This starting design is a small helical protein of 88 residues. Its target is a MATH domain-containing protein from Daphnia, and the sequence used here may be only one domain of it. Everything below, shapes and outcomes alike, is calculated by computer and not measured at the bench, so whether any of these designs truly binds is unknown.

Target sequence: MSEGSHRVEEKIRLVSRLVENVLKVEWILENLERYESRIAGLTFESPVFCHGQGGFKWQLVMNVRDACSSSLALQLHSATQRRPHVEYRYGIANTNGDLEFEDRGQMNFGLDGPQQRPTILFSWARVMEMKQKLFIKDQLRIECQITMLDYEDAR
Starting design: SEEVTEEEAKEMLKDVLDVVELAKKEGKKIEKKGLNAIVIKFLEHQSEYIKKAEDPEQRRKLAKSIKQNLTPEQVKVVKEIRKEIKEQ

Modelled complex:
Amino acid sequence: MSEGSHRVEEKIRLVSRLVENVLKVEWILENLERYESRIAGLTFESPVFCHGQGGFKWQLVMNVRDACSSSLALQLHSATQRRPHVEYRYGIANTNGDLEFEDRGQMNFGLDGPQQRPTILFSWARVMEMKQKLFIKDQLRIECQITMLDYEDAR
Amino acid sequence: SEEVTEEEAKEMLKDVLDVVELAKKEGKKIEKKGLNAIVIKFLEHQSEYIKKAEDPEQRRKLAKSIKQNLTPEQVKVVKEIRKEIKEQ
């Protein structure tokens, strides 16, 4: 009578997969038409927003410096990790959901200053010329999408 | 939204720089051709960024921004003014 081998094997299967983490944000600025004569020189900062576990905190900043010199920027407000590499798309949305003033690209964001943040330069006078296309009930919509590649472990 | 090639950007930025330089001396003449004072001032502000642009991607994005801020008629006027400058 033959006895089989006596041994114990342990096999561990580890799975990690790449995923896209997509963050979509809508920032609505109200009453800009109502106070049109008072907004020159103002800076509007969105609430800080984050994706998932909050390792990266973002902010949209719009500066209405004057009728001919304004900007909309996407900045990394804070991070608990090194500079993220992201794909981004942001701008001022029209009533059909398309972006009239748009910037998109890829960037390794840093905390080292505003010169390394994506920025749209635009004329506020042009925005007001297009107000019927951009404003709904005195709401200006700014849209932002941030995509990062990450990976997760399957359980 | 409409993307701008590197060659299109190069041409537009050159046109803007030349128009801004003429506008500094002959602003009323430029206004009579169809670029109002606010547009001229916007382009003057962009000229500072054009001079600081360091790579093709920065120039392409700047040209896209400028194009988004002009009507088709205003783009045409910029090109017409540049053509007149070159013919002198």

In the modelled complex, the binder lays its third and fourth helices across the target. On helix 3, binder Phe42 packs against target Cys68, Phe122 and Ser123, while Ile38 rests on Ala125 and Lys41 on Cys68. Farther along, His45 hydrogen-bonds to target Ser69, and Gln46 and Tyr49 both pack on target Leu121. Helix 4 adds more polar contacts. Binder Lys61 forms a salt bridge with target Asp103 and a hydrogen bond to Tyr88, and Lys64 forms a salt bridge with Glu102. The side chains of Ser65, Gln68 and Asn69 hydrogen-bond to the target's backbone, and Gln68 and Asn69 also pack on Phe101. At the binder's front end, Ser1 touches Glu102, and Glu3 sits near that same residue with a matching negative charge. Each variant below is compared with the running best, which at first is this starting design.

Q: What happens with the mutation Q46R, in the middle of helix 3?

A: This variant is far less likely to bind, by the model, so the running best stays as it is. Gln46 packs on target Leu121. With arginine there, the model finds no placement it trusts, so the new contacts can't be read. A likely reason is that a charged side chain suits a greasy leucine poorly.

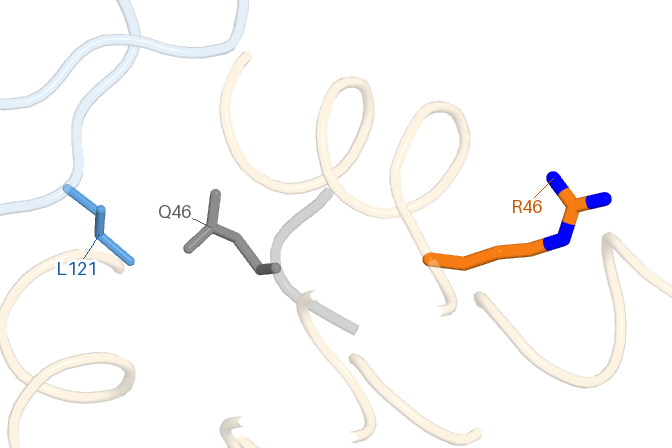
Close-up of Q46R laid onto the earlier design's pose, with the old side chain gray, the new one orange and target Leu121 blue. In every panel, a dashed line is a polar contact in that particular model; the description keeps to bonds found in a majority of the models.

Q: Near the end of the same helix, what does Y49H do?

A: It is predicted to boost binding, and His49 is carried forward in the running best. Tyr49 packs on target Leu121, and the smaller, more polar histidine still does. Elsewhere, binder His45 loses its hydrogen bond to target Ser69. One contact is kept and another lost, so the contacts don't explain the gain.

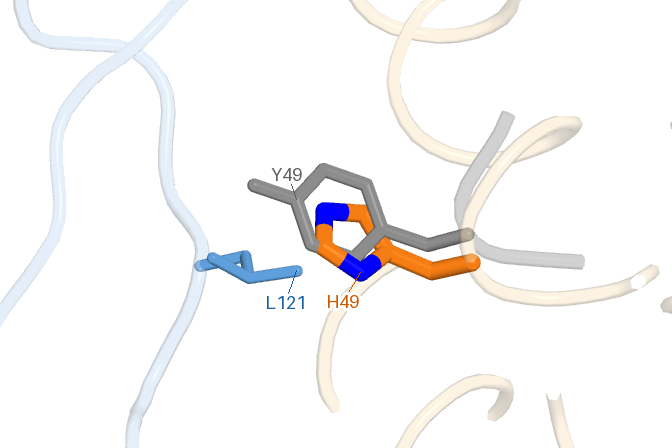
Close-up of Y49H beside target Leu121.

Q: Now two mutations come together, S1N+Q68F, one at the binder's first residue and one on helix 4. How does the pair fare?

A: The pair is predicted to diminish binding sharply, and neither mutation is kept. In the running best, Ser1 packs on and hydrogen-bonds to target Glu102, while the Gln68 side chain packs on Phe101 and hydrogen-bonds to the backbone of Glu102. The variant has no dependable predicted pose, so its contacts are unknown. Phenylalanine can't replace the side-chain hydrogen bond of Gln68, which may matter, but the two mutations are not tested apart.

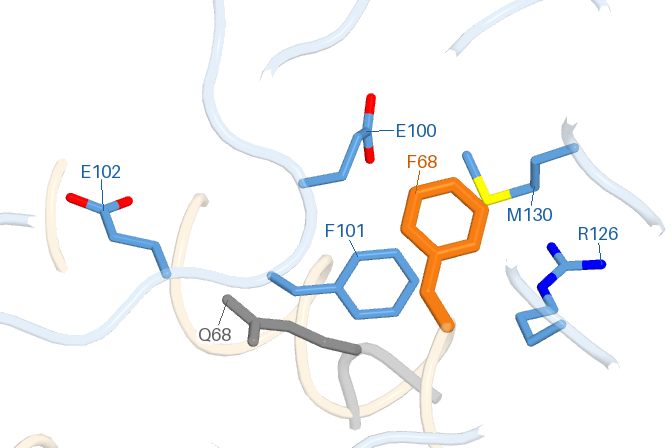
Close-up of Q68F with target residues Glu100, Phe101, Glu102, Arg126 and Met130.

Q: What about I38P+K64R, with one mutation on helix 3 and the other on helix 4?

A: By the model, this variant is much less likely to bind, and the running best is unchanged. Ile38 packs on target Ala67, Cys68 and Ala125, and Lys64 pairs its positive charge with the negative Glu102. No trustworthy pose emerges for the double variant. Arginine keeps the positive charge at 64, whereas proline tends to disrupt a helix, so I38P is the likelier source of trouble. That remains an inference, since the two are only seen together.

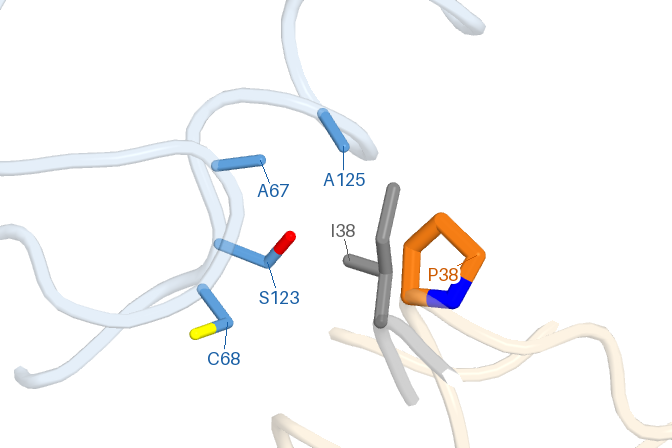
Close-up of I38P with target residues Ala67, Cys68, Ser123 and Ala125.

Q: Next is H45M+Q74E, on helix 3 and helix 5. What does the model make of it?

A: The double variant is more likely to bind, by the model, and both mutations join the running best. His45 has only a light touch on target Cys68 and Ser69, and Met45 packs more firmly on Ser69. Gln74 has no lasting contact with the target, whereas Glu74 forms a salt bridge with Arg126. Around them, binder Glu3 now packs on Arg104 and the backbone of Asn69 hydrogen-bonds to Arg126, while Ile38 lets go of Ala67. The new pairing of opposite charges may help, but the credit can't be divided between the two mutations.

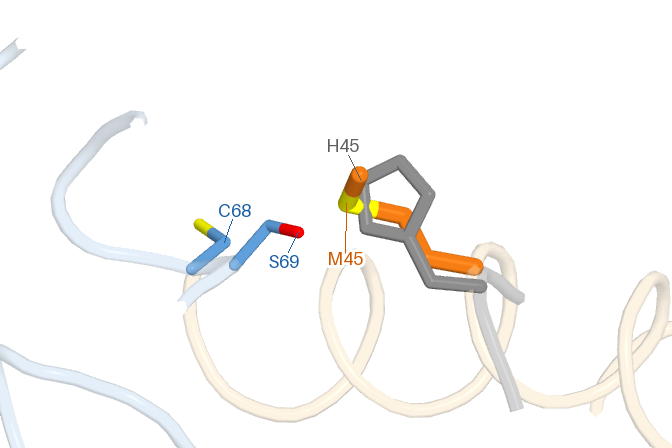
Close-up of H45M with target residues Cys68 and Ser69.

Q: Position 46 comes up again, this time as Q46M. What changes?

A: This mutation is predicted to boost binding, and Met46 becomes part of the running best. Gln46 and Met46 both pack on target Leu121, so the main contact is the same; binder Asn69 also picks up packing on Phe101. Methionine is less polar than glutamine and probably makes a better neighbor for leucine. That fits with the very different result for charged arginine at this position.

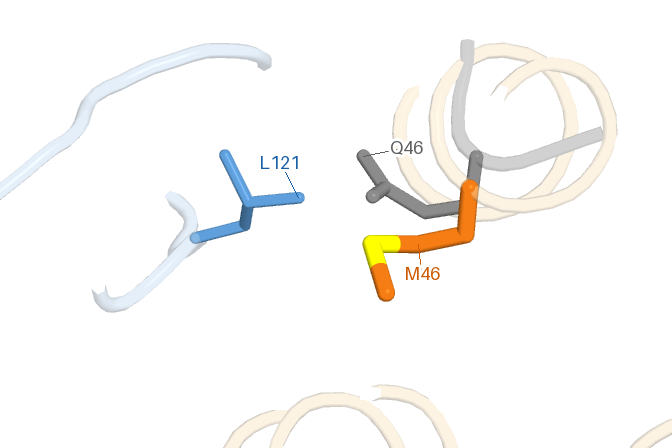
Close-up of Q46M beside target Leu121.

Q: What does L62S do on helix 4?

A: It is predicted to diminish binding by a large margin, so Leu62 stays. Leu62 only grazes target Leu121, and the serine variant gives no pose the model stands behind. So slight a contact doesn't explain so large a drop. Perhaps the greasy bulk of Leu62 matters more inside the binder than against the target, though nothing here shows that directly.

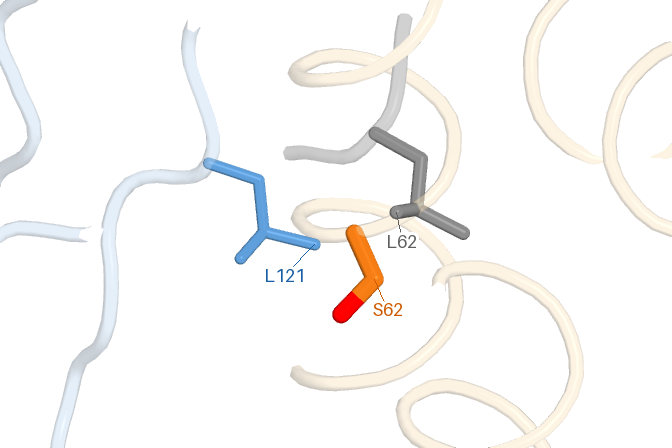
Close-up of L62S beside target Leu121.

Q: How does M45F+S65F, a pair on helices 3 and 4, compare with the running best?

A: The model says this variant is more likely to bind, and both phenylalanines are carried forward. Met45 packs on target Ser69 and Leu121, and Phe45 does the same. The larger change in contacts is at 65, where Ser65 merely brushes Leu121 but Phe65 packs on Asp103, Thr119, Ile120 and Leu121. Binder Phe42 also regains packing on Cys68. In exchange, Glu3 gives up Arg104, and the Asn69 side chain loses its hydrogen bond to the backbone of Leu121. The extra aromatic surface at 65 may account for the gain, but the mutations are not separated.

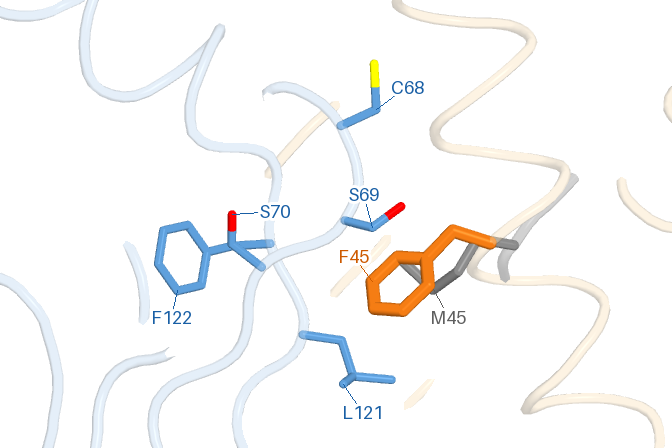
Close-up of M45F with target residues Cys68, Ser69, Ser70, Leu121 and Phe122.

Q: Two aromatic positions on helix 3 change at once in F42Y+F45L. What follows?

A: Predicted binding is about level with the running best, which stays as it is. Phe42 packs on target Cys68, Phe122 and Ser123; Tyr42 keeps only Phe122 but gains a side-chain hydrogen bond to the backbone of Leu121. Phe45 packs on Ser69 and Leu121, while Leu45 packs on Cys68 and Ser69. Binder Asn69 trades Phe101 for Ser123. Gains and losses may roughly cancel, though a pair can also hide opposite effects.

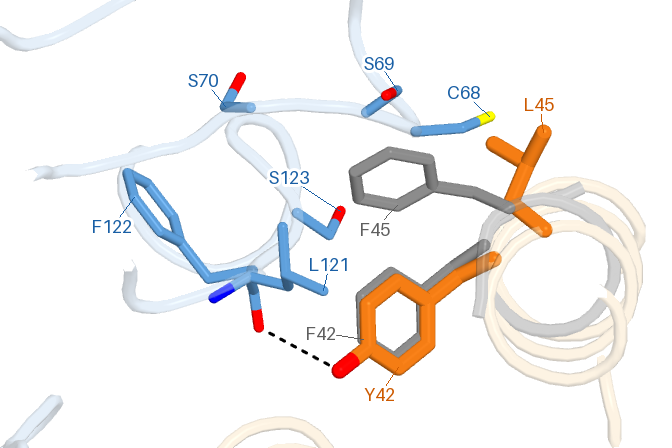
Close-up of F42Y+F45L with target residues Cys68, Ser69, Ser70, Leu121, Phe122 and Ser123.

Q: On helix 4, what does K64Q do to the prediction?

A: Almost nothing: the variant is about as likely to bind, by the model, and Lys64 is retained. Lys64 forms a salt bridge with target Glu102, and the uncharged Gln64 has no lasting contact with the target. This salt bridge therefore seems to add little to the predicted binding.

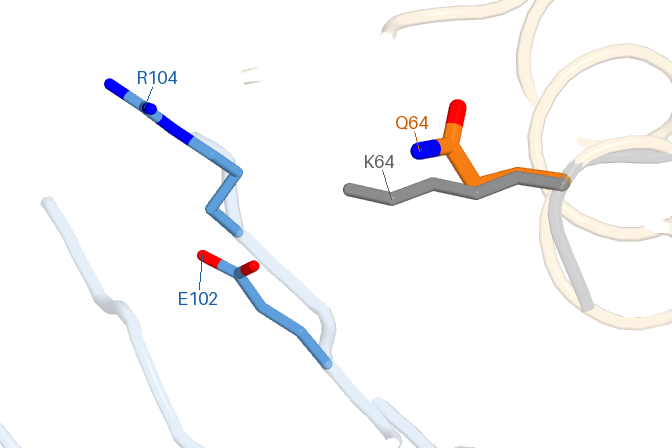
Close-up of K64Q with target residues Glu102 and Arg104.

Q: And V39A+K64L, which pairs a helix 3 mutation with another change at 64?

A: Here too the model sees no real difference, and the running best holds. Val39 and Ala39 both touch target Arg126 only lightly. The salt bridge from Lys64 to Glu102 gives way to a faint contact from Leu64, and binder Phe42 loses its packing on Cys68. Like the glutamine variant, this one suggests that a positive charge at 64 is not essential, although V39A could be masking a small effect.

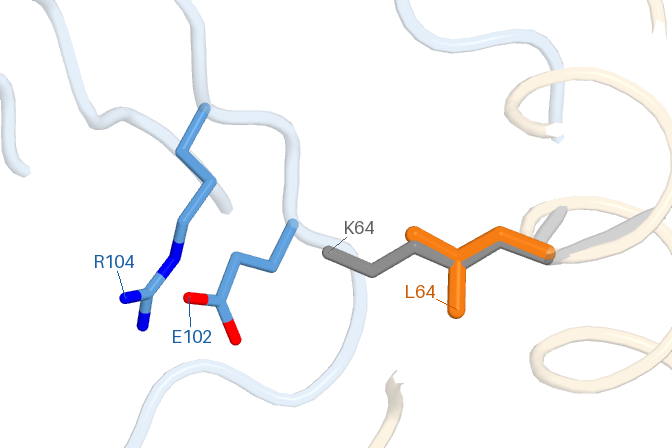
Close-up of K64L with target residues Glu102 and Arg104.

Q: What comes of I38S+F45M, both on helix 3?

A: This pair is far less likely to bind, by the model, and neither mutation is adopted. Ile38 packs on target Cys68, and Phe45 on Ser69 and Leu121. The variant's own pose is too uncertain to read. Met45 already featured in an earlier running best, so the swap of greasy Ile38 for small, polar serine looks the more likely culprit. Still, I38S is not tried alone.

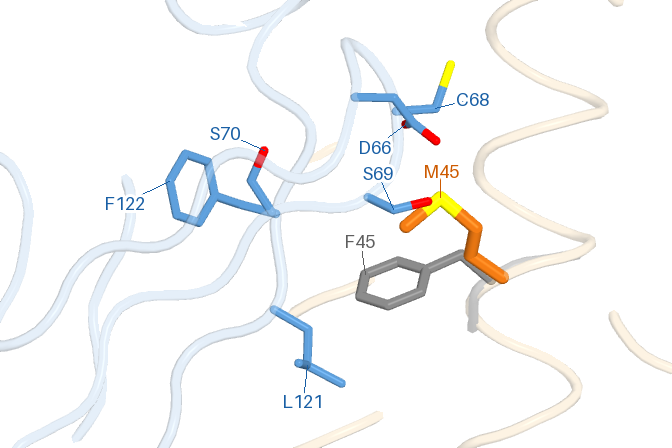
Close-up of F45M laid onto the earlier design's pose, with target residues Asp66, Cys68, Ser69, Ser70, Leu121 and Phe122.

Q: On helix 5, what is the effect of E74D, which keeps the negative charge?

A: A steep drop: the mutation is predicted to diminish binding greatly, and Glu74 remains. Glu74 forms a salt bridge with target Arg126. Aspartate has the same charge on a shorter side chain, so it may not reach as well, but the model offers no reliable pose to check this. The size of the drop is puzzling, since the earlier Gln74 had no lasting contact here and still gave a readable complex.

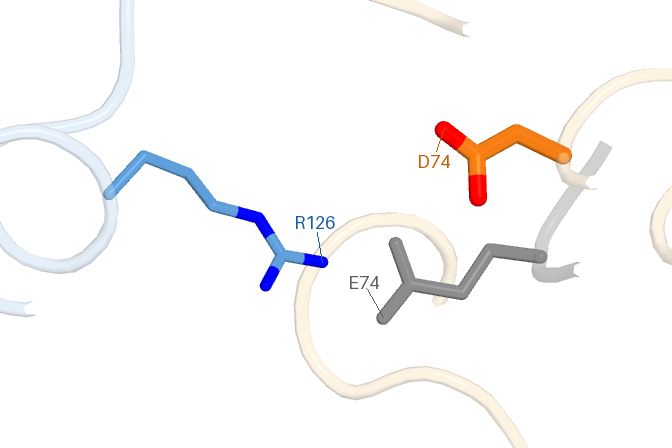
Close-up of E74D laid onto the earlier design's pose, with target Arg126.

Q: Does Q58M, at the start of helix 4, shift the outcome?

A: No, predicted binding is essentially unchanged, and the running best keeps Gln58. Neither Gln58 nor Met58 has a lasting contact with the target, which fits the flat result.

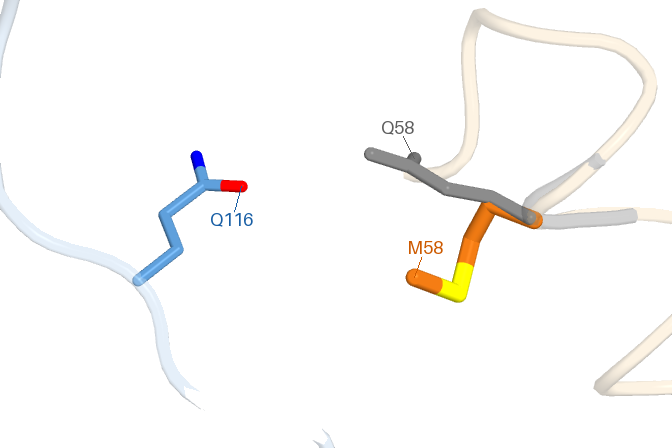
Close-up of Q58M with target Gln116.

Q: What does K41R+E74R do, with arginine entering on helix 3 and on helix 5?

A: The variant is less likely to bind, by the model, so both mutations are left out. Lys41 packs on target Cys68; Arg41 keeps that and adds a salt bridge with Asp66. At 74, the salt bridge between Glu74 and Arg126 is replaced by two positive charges close together, though Arg74 also packs on Arg126 and pairs with Glu129. Binder Phe42 loses Cys68, and the backbone of Asn69 loses its hydrogen bond to Arg126. The clash of like charges at 74 may outweigh the new contacts, but the mutations arrive together.

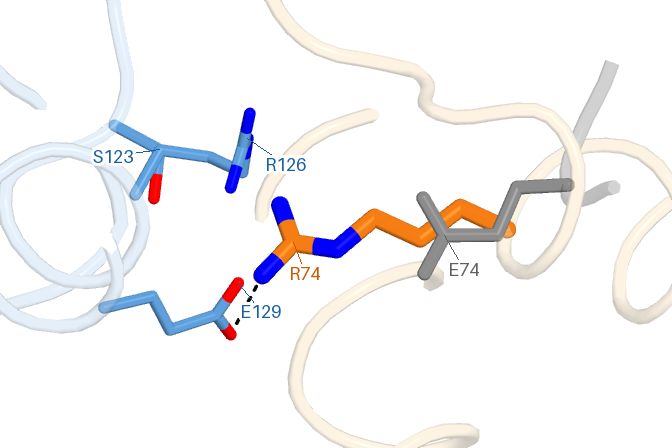
Close-up of E74R with target residues Ser123, Arg126 and Glu129.

Q: How does F45Y, a change from one aromatic ring to another, turn out?

A: It comes out even with the running best, so Phe45 stays. Phe45 packs on target Ser69 and Leu121. Tyr45 keeps both, also packs on Ser70, and adds a side-chain hydrogen bond to that residue's backbone. The extra contacts bring no predicted gain, and nothing in them says why.

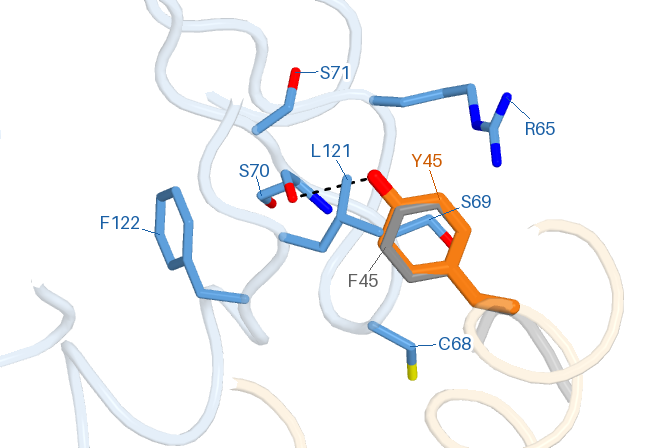
Close-up of F45Y with target residues Arg65, Cys68, Ser69, Ser70, Ser71, Leu121 and Phe122.

Q: What about Q58E+R59Y, two neighbors on helix 4?

A: The model predicts much the same binding as before, and neither mutation is carried forward. None of the old or new side chains has a lasting contact with the target. Even these changes in charge and size seem to matter little so far from the interface.

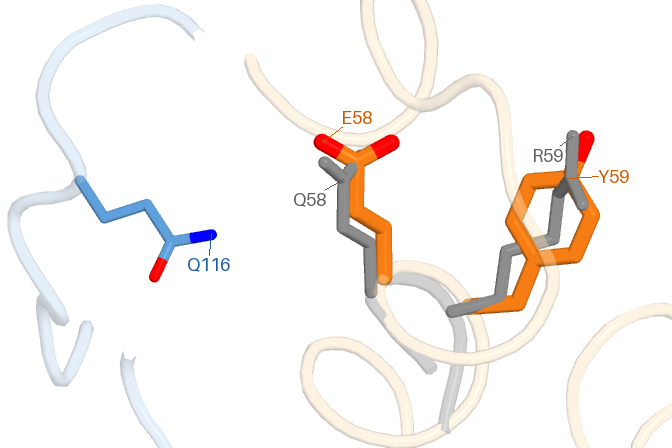
Close-up of Q58E+R59Y with target Gln116.

Q: Finally, what does E44I do on helix 3?

A: It leaves the prediction where it was, and Glu44 is kept. Neither Glu44 nor Ile44 holds any lasting contact with the target, so a flat outcome is no surprise.

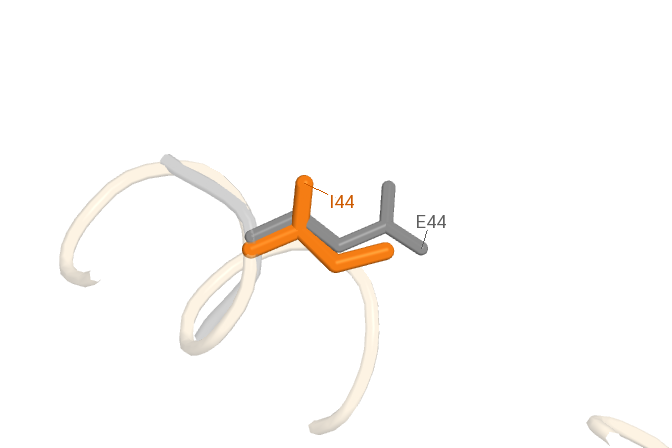
Close-up of E44I, with no target residue close enough to be drawn.

The overall best is therefore the variant that brought in M45F+S65F. It differs from the starting design by H45F+Q46M+Y49H+S65F+Q74E and is far more likely to bind than that design, by the model.

Final design: SEEVTEEEAKEMLKDVLDVVELAKKEGKKIEKKGLNAIVIKFLEFMSEHIKKAEDPEQRRKLAKFIKQNLTPEEVKVVKEIRKEIKEQ

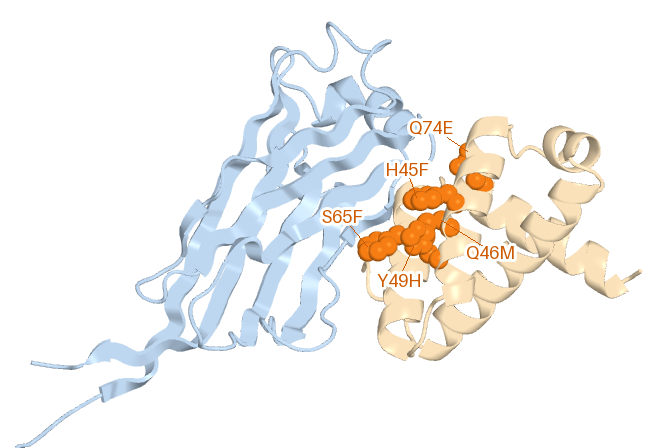
The whole final complex, with the target pale blue, the binder pale orange, and the side chains that differ from the start shown as orange spheres.

Q: What does this target want from a binder?

A: The predictions favor a greasy face on helix 3, set against target Cys68, Ser69, Leu121 and Phe122. Position 46 wants an uncharged side chain, with methionine preferred to glutamine and arginine strongly disfavored. Position 45 accepts phenylalanine or tyrosine about equally, and leucine or methionine may also serve, though those were only tried in pairs. Ile38 is best left alone: both variants that replace it fall sharply, each with a second mutation present. Histidine is favored over tyrosine at 49, for reasons the contacts don't show.

On helix 4, a large aromatic at 65 looks useful, with the credit shared with position 45. Gln68 probably deserves to keep its side-chain hydrogen bond to the backbone of Glu102, though its only replacement came along with S1N. Leu62 should stay greasy despite hardly touching the target. Position 64 is forgiving, since losing its salt bridge costs little.

On helix 5, glutamate at 74 suits target Arg126. Shortening it to aspartate is strongly disfavored, and the one variant with arginine there, paired with K41R, also fares worse. Positions 44, 58 and 59 lie away from the contacts, and changing them hardly moves the prediction. The broad advice is to match greasy with greasy around Leu121, set a negative charge of the right length against Arg126, and avoid putting charge on Leu121 or breaking up helix 3.